The target is a CRM domain-containing protein from Gammaproteobacteria.

Target sequence: MPLSTQDIKRLRRIGHHLKPVLIFGDKGLSDNFVEELNLRLEDHELIKVKVNAETRDERAAIVQALTEKGSAELIQRIGNIALLYRPAQQPNAKLSNILRYQNA

Starting binder: MEKLVRKFANREGAREYVEENGGDTDYIDDVLKKYSDEELKEAIEAAISNYPAFKESDLEIMENGTEDQKADLIEIVAYYMRIPLEEEEQ

Structure prediction before any mutation:
Amino acid sequence: MPLSTQDIKRLRRIGHHLKPVLIFGDKGLSDNFVEELNLRLEDHELIKVKVNAETRDERAAIVQALTEKGSAELIQRIGNIALLYRPAQQPNAKLSNILRYQNA
Amino acid sequence: MEKLVRKFANREGAREYVEENGGDTDYIDDVLKKYSDEELKEAIEAAISNYPAFKESDLEIMENGTEDQKADLIEIVAYYMRIPLEEEEQ
């Protein structure tokens, strides 16, 4: 189901409150990193990932791979931070950034 | 830190860095309009303190990093500088 312009604006506003939960670095897109990415997306639905890369082309490739491996939508890129969204199958009100900040 | 503050004080130059990196210039435009040269250092320090994934090695980017890494850092710092201003406008 595609996100509306209003949905994207809301997700970006919620994103302002978020701290990056993952840092992509030396290990690359290991199975462990991908597993953690998917767990964080299910838990929080909206996450920031800091992507350490030397060039914008490398950064863009990594961000693209993250959206693919996480089956997530890129809501915003802020320098080397990617704001990724994937609605949970079982949203948890204590962990979901959507539910925790829905009245923000 | 000194090079980062100096880059922001070079107003149009900082904006060009973000723009050439494909970034959103609205953040940096807003913060450059809000803060005087004298206020920049404190505002940058506050933004960094609100960015928990920030590492000391990130400041070394302004010394030894690639131009793309420098632009990324400037954009992130501008973003975190802008957040409190958005909350005040609510």

Every structure and binding outcome described here is a computational prediction, and none has been measured.

The mutant Tyr51Phe/Asp68Asn scores below the starting binder, which remains the incumbent, or best design so far. Loop residue 51, stripped of its hydroxyl, shifts from target Ile81 to His17. Binder Asp68 lies against target Thr55 and Arg56 and hydrogen-bonds to the Arg56 backbone, whereas the neutral Asn68 only rests on target Glu54. A carboxylate may suit this site better, but either substitution could be responsible.

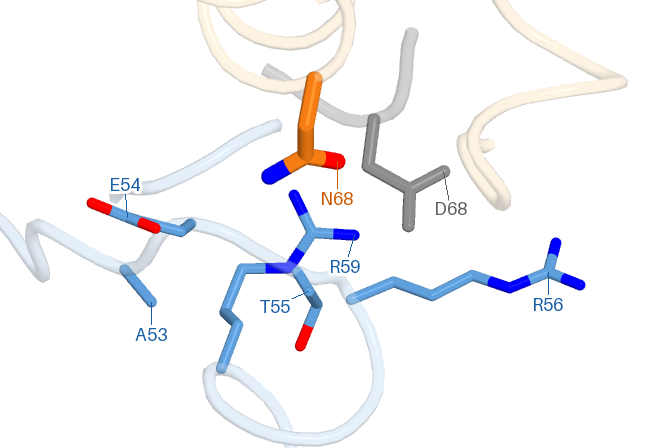
Asp68Asn beside target Glu54, Thr55 and Arg56, with the old side chain gray, the new one orange and target residues blue. In every panel, a dashed line is a polar contact in that particular model; the discussion ignores those that don't recur across predictions.

With Asn21Tyr/Tyr80Phe, computed binding goes down sharply. In the incumbent, the Asn21 backbone hydrogen-bonds to target Arg77, and Tyr80 to target Lys48. The mutant cannot be placed reliably on the target, so crowding at position 21 and the missing hydroxyl at 80 are only possible causes.

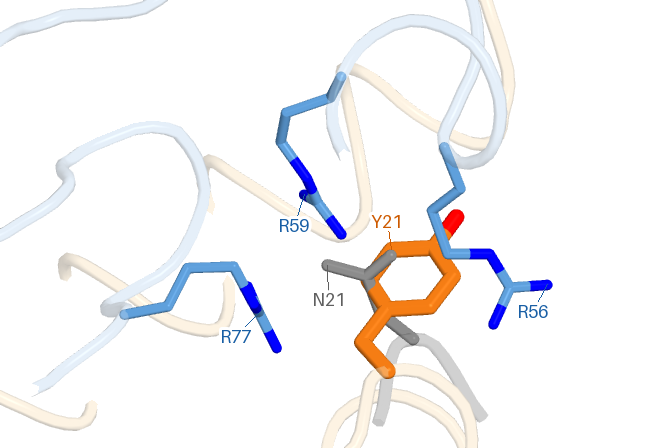
Asn21Tyr with target Arg56, Arg59 and Arg77.

Lys7Met/Ile76Leu scores above the incumbent and replaces it. Binder position 7 has no lasting contact with the target in either form. Leu76, in the binder's sixth helix, keeps the hydrophobic packing against target Ile78 and Ile81 but leaves Gly79, while binder Tyr51 loses touch with Ile81. Leucine, which branches farther from the backbone, may fit this patch better, though no new contact explains the gain.

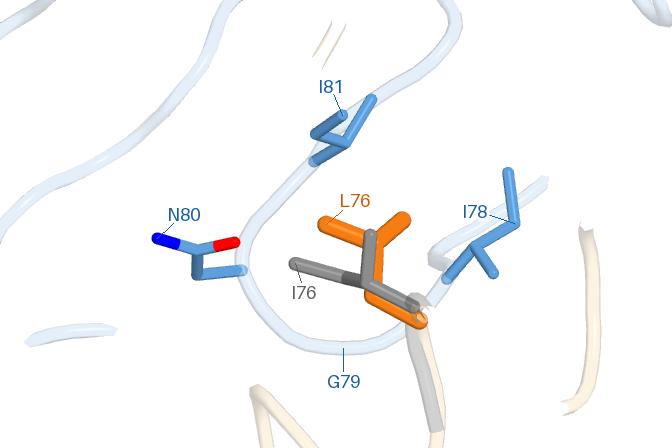
Ile76Leu with target Ile78, Gly79 and Ile81.

Ala14Leu/Glu45Lys/Ile83Val is expected to be a weaker binder and is set aside. Positions 14 and 45 lie in helices and do not engage the target. Binder Ile83 rests on target His16 and His17, but the shorter valine only grazes His16. The backbones of binder Glu20 and Gly22 also lose their hydrogen bonds to target Arg56 and Arg77, respectively.

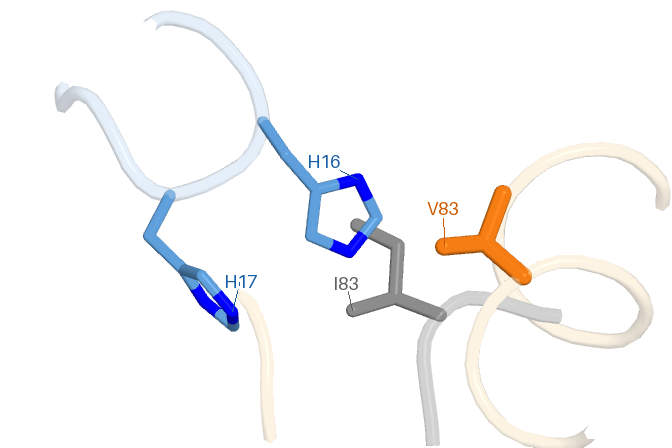
Ile83Val with target His16 and His17.

Lys3Glu/Ile83Val scores below the incumbent. The charge reversal in the binder's first helix involves no steady target contact, and Val83 holds target His16 but not His17. That is the only visible loss, although its effect cannot be separated from that of Glu3.

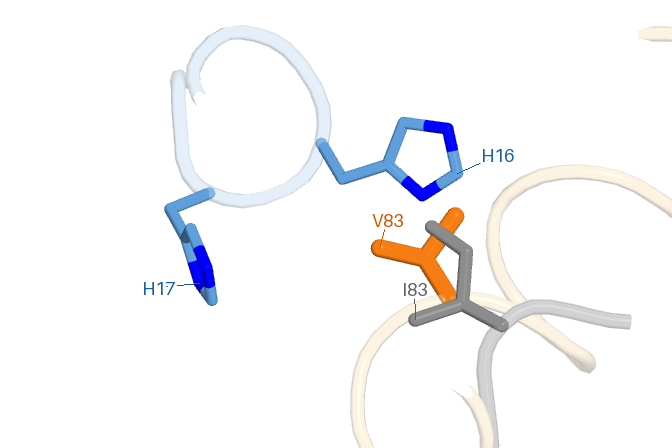
Target His16 and His17 beside the Ile83Val substitution.

For Ala53Leu/Glu75Arg/Ile83Thr, computed binding falls steeply, and no dependable complex emerges. The incumbent's small Ala53 sits against target Pro20 while its backbone bonds to target Lys50, and its Glu75 forms a salt bridge with target Arg77. Arginine at 75 would bring like charges together, leucine could crowd the loop, and threonine offers the target histidines less nonpolar surface. Any of these might contribute.

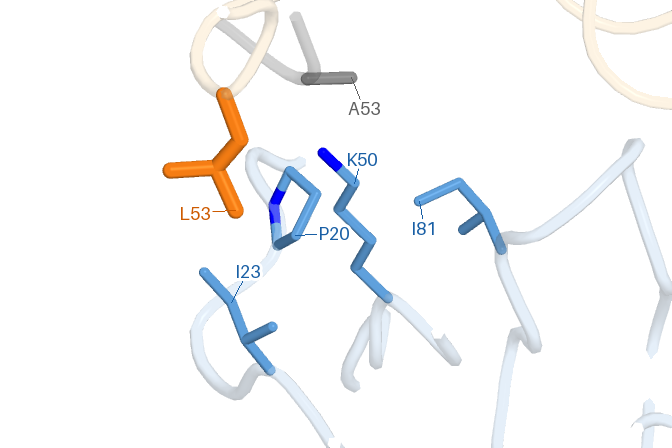
Ala53Leu with target Pro20, Ile23, Lys50 and Ile81.

Ile61Val/Ile83Val is predicted to bind more weakly than the incumbent. Residue 61, in the binder's fifth helix, makes no stable contact before or after. Val83 again reaches only target His16, and the backbone bond from binder Gly22 to target Arg77 disappears.

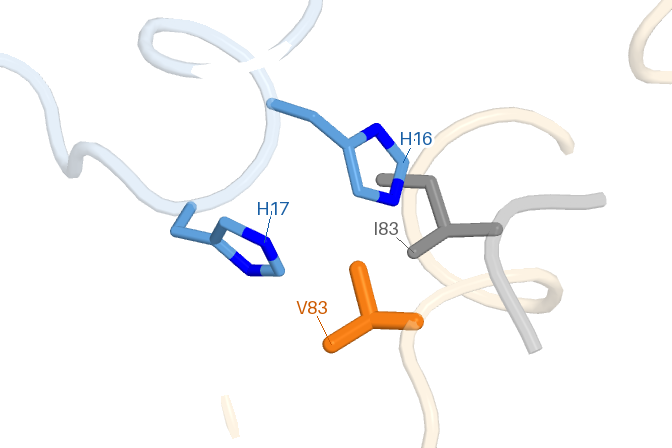
Ile83Val next to target His16 and His17.

Computed binding for Ala71Val/Ile83Val goes down. The larger Val71 just brushes target Arg56, and Val83 gives up target His17. Target Arg56 trades the backbone of binder Glu20 for that of Gly22, and binder Asp72 stops packing against target Arg59, suggesting a disturbance around these arginines.

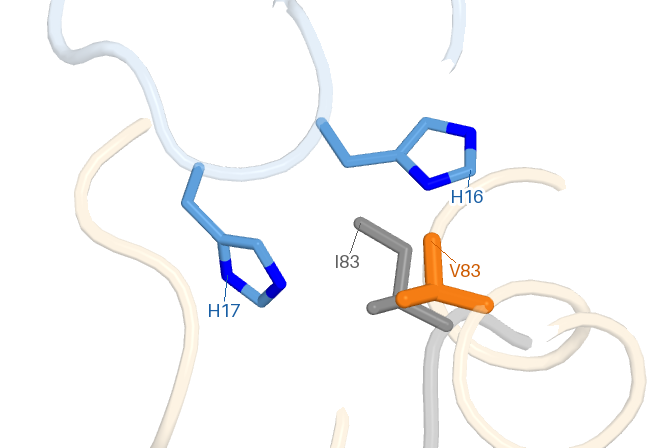
The Ile83Val site, with target His16 and His17.

Thr25Leu/Leu73Ile/Ile83Val is expected to be a stronger binder, and all three substitutions are carried forward. Neither position 25 nor 73 contacts the target steadily, and Val83 again touches only target His16. Elsewhere, binder Asn21 and Tyr79 gain hydrogen bonds to target Arg59 and His16, respectively, and binder Pro52 meets target His17. Binder Tyr27 releases target Gln76, and binder Ala53 leaves target Pro20. Since Val83 also appears in lower-scoring mutants, the gain plausibly comes from Leu25 or Ile73 adjusting the binder's own packing.

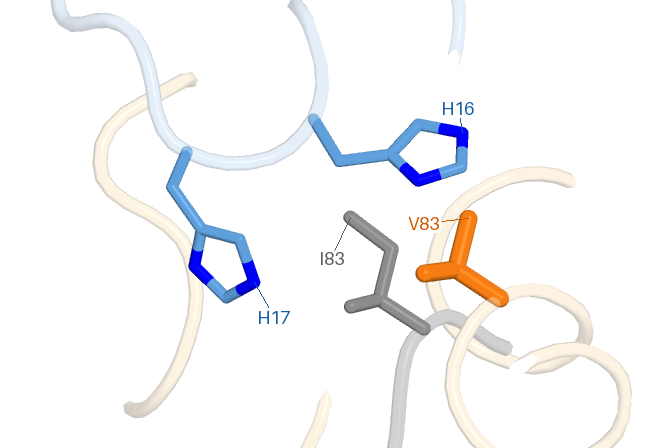
Ile83Val shown alongside target His16 and His17.

Asp72Glu/Leu76Lys scores far below the new incumbent and yields no trustworthy bound structure. Binder Asp72 forms a salt bridge with target Arg59 and fits against Gly79 and Asn80; glutamate preserves the charge but may be too long. Lysine at 76 would put a charge against target Ile78 and Ile81, where shedding its water is likely to be costly.

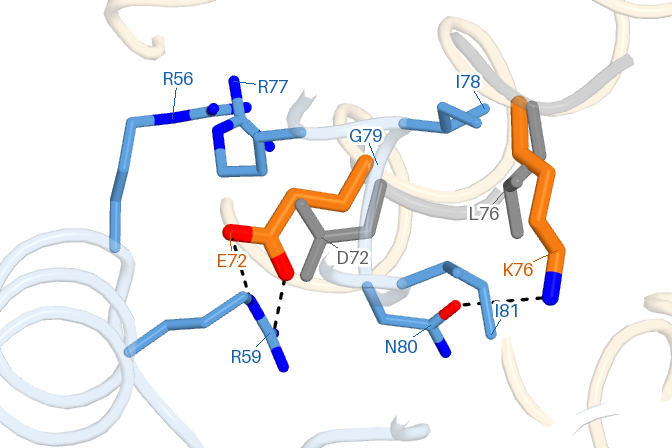
Asp72Glu/Leu76Lys with target Arg59, Ile78, Gly79, Asn80 and Ile81.

With Asp68Glu/Tyr79Phe, computed binding drops a long way, and the binder's placement becomes uncertain. The incumbent's Asp68 engages both the backbone and the charge of target Arg56, while its Tyr79 hydrogen-bonds to target His16 and Gln76. Both substitutions look conservative, but an extra methylene or a missing hydroxyl could spoil such directional interactions.

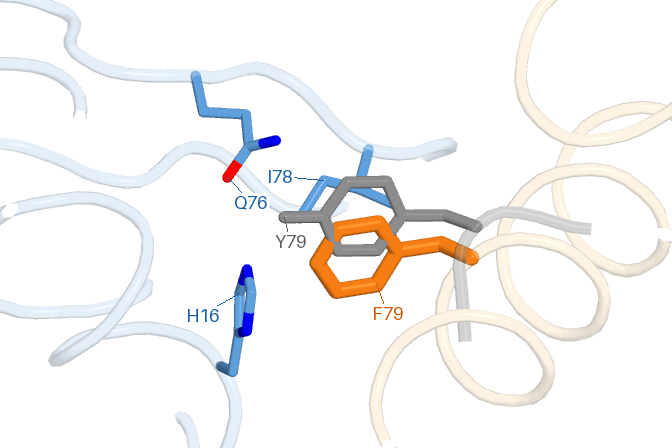
Tyr79Phe with target His16, Gln76 and Ile78.

With Lys55Gly/Pro84Gln, computed binding goes up, making this mutant the incumbent. Binder Lys55 leans on target Ile23, whereas Gly55 merely skims target Lys50. Position 84 has no steady contact either way, and binder Gly22 loses its bond to target Arg77. The contacts do not explain the improvement; glycine may relax the loop, or removing proline may steady the sixth helix.

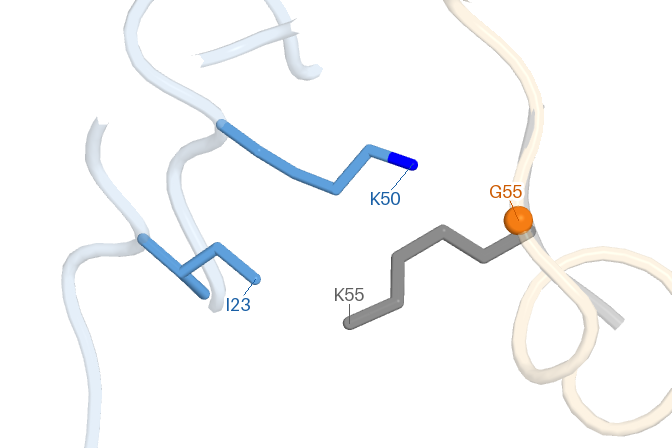
Lys55Gly with target Ile23 and Lys50.

Asp68His/Val83Ala is expected to be a much weaker binder. His68 spreads across target Glu54, Thr55, Arg56 and Arg59 and bonds to the backbone there, while Ala83 scarcely reaches target His16. Broader contact at 68 apparently cannot make up for the lost negative charge, the reduced packing at 83, or both.

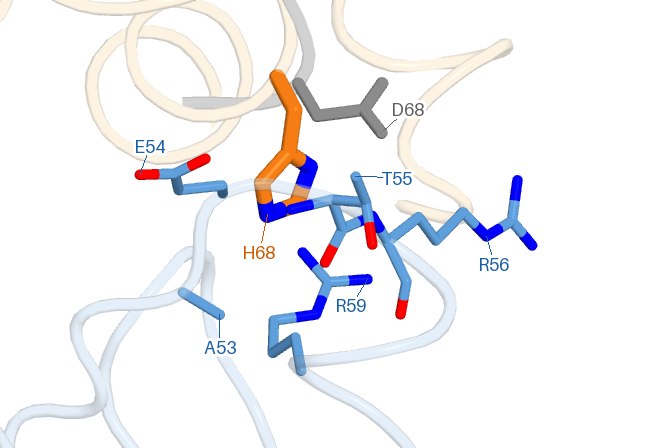
Asp68His with target Glu54, Thr55, Arg56 and Arg59.

Ala53Glu/Lys70Arg/Leu76Met scores far below the incumbent. Glu53 keeps the backbone bond to target Lys50 and adds a salt bridge to Lys48 and packing against Pro20 and Ile81. Binder position 70 stays out of contact, and Met76 touches the same target isoleucines as leucine. These contacts leave the drop unexplained, though partly burying a glutamate can cost more than a salt bridge repays.

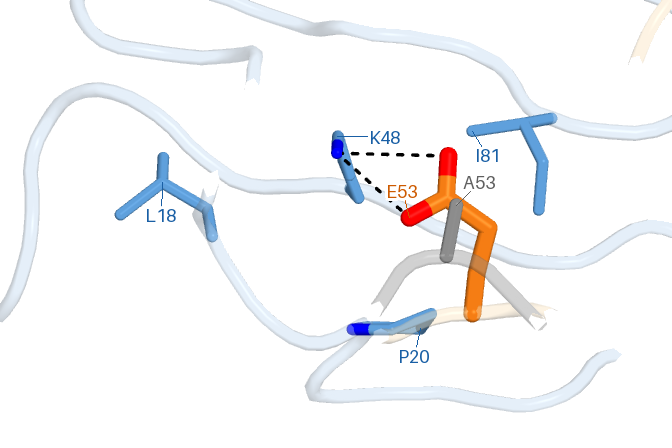
Ala53Glu with target Pro20, Lys48 and Ile81.

Glu20Asp/Asp72Pro/Val83Ser sends computed binding down sharply. Asp20 retains the backbone bond to target Arg56, but Ser83 hardly meets target His16. Pro72 packs where aspartate does, without the salt bridge to target Arg59. Proline may also distort the helix, consistent with nearby binder Thr66 and Asp68 losing their bonds to the target backbone.

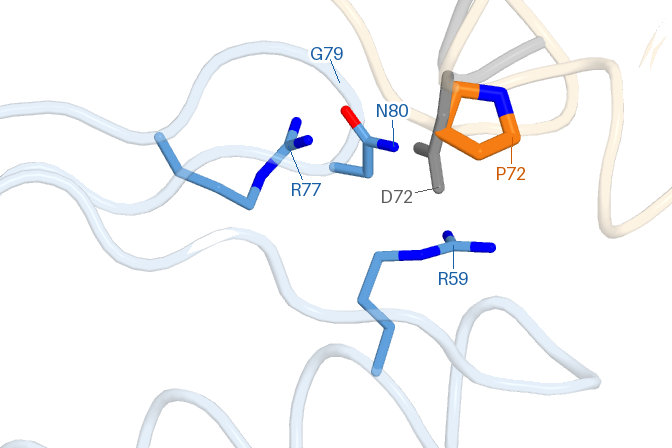
Asp72Pro with target Arg59, Gly79 and Asn80.

For Gln69Phe/Leu76Phe, the prediction is much weaker binding. Binder Gln69 hydrogen-bonds to the backbone of target Ala53 and lies against Ala53 and Glu54. Phenylalanine has no polar group for that bond and moves to target Asn52. Phe76 still covers target Ile78 and Ile81, although its ring may fit less well than leucine.

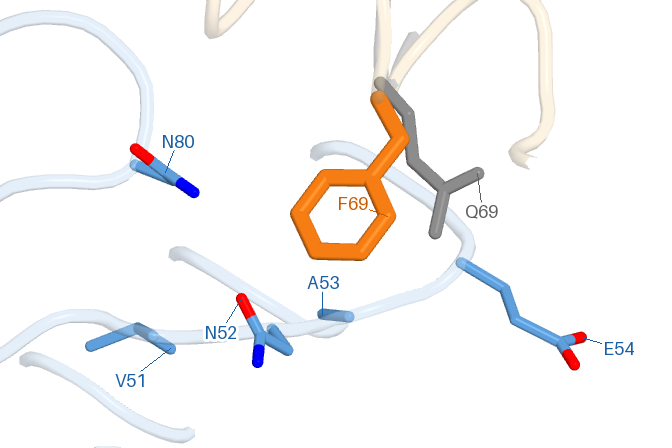
Gln69Phe with target Asn52, Ala53 and Glu54.

Gly22Tyr/Tyr80Val scores far below the incumbent. Binder Tyr80 rests on target His16 and hydrogen-bonds to Lys48, and valine reaches neither. Tyr22 loses glycine's faint contact with target Arg77, while its neighbours Glu20 and Asn21 lose their bonds to the target arginines, perhaps because the loop needs glycine's flexibility.

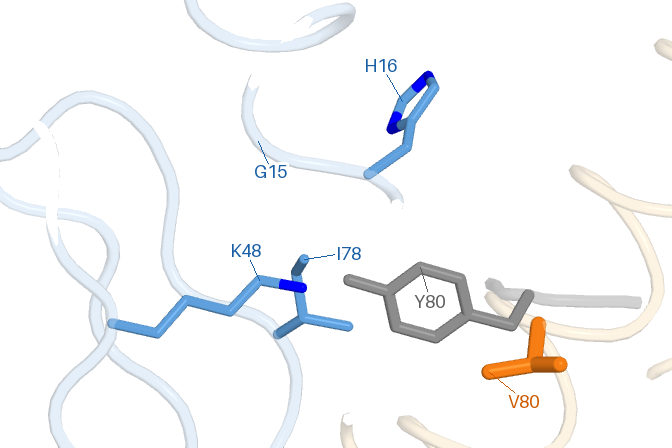
Tyr80Val with target His16, Lys48 and Ile78.

With Asp58Tyr/Leu76Gln, computed binding goes down, and the incumbent stands. Binder Asp58 forms a salt bridge with target Lys50, whereas Tyr58 finds no steady partner. The polar Gln76 keeps target Ile78 but exchanges Ile81 for Gly79. Either the lost charge pair or poorer hydrophobic cover could account for the decline.

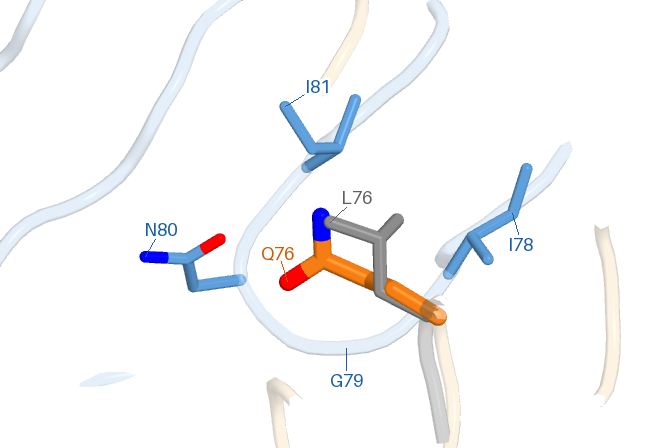
Leu76Gln with target Ile78, Gly79 and Ile81.

The best design overall carries Lys7Met/Thr25Leu/Lys55Gly/Leu73Ile/Ile76Leu/Ile83Val/Pro84Gln. It scores far above the starting binder, and its interface is predicted with confidence.

Final binder: MEKLVRMFANREGAREYVEENGGDLDYIDDVLKKYSDEELKEAIEAAISNYPAFGESDLEIMENGTEDQKADIIELVAYYMRVQLEEEEQ

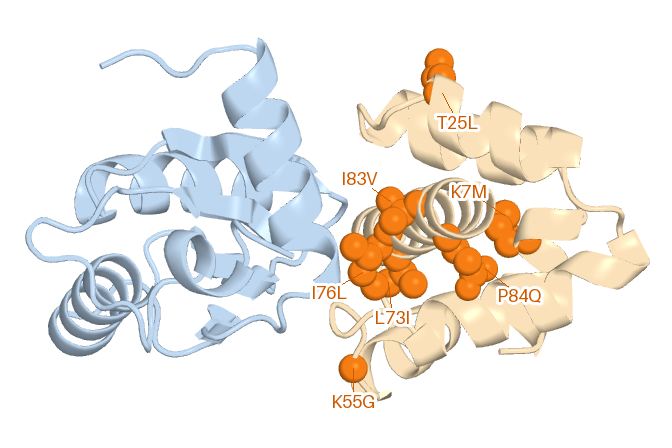
The final complex, with the target pale blue, the binder pale orange and side chains that differ from the start as orange spheres.

The predictions favor a binder that lays a helix across target Ile78 and Ile81, with leucine at position 76 and polar partners around it. Binder Asp58, Asp72 and Glu75 pair with target Lys50, Arg59 and Arg77, respectively, while binder Thr66, Asp68 and Gln69 bond to the target backbone between Ala53 and Arg56. Binder Tyr79 and Tyr80 supply rings for packing and hydroxyls for target His16, Gln76 and Lys48. A small residue at binder position 53 and a branched hydrophobic one at 83 appear to suit the rest of the site.

Because the substitutions come in groups, each individual preference is an inference. Taken together, the predictions disfavor replacing the aspartates, even with glutamate, removing the tyrosine hydroxyls, enlarging Ala53, or putting a polar or aromatic residue at 76. They favor keeping the polar side chains that grip the target and making modest hydrophobic adjustments, along with substitutions outside the main contacts.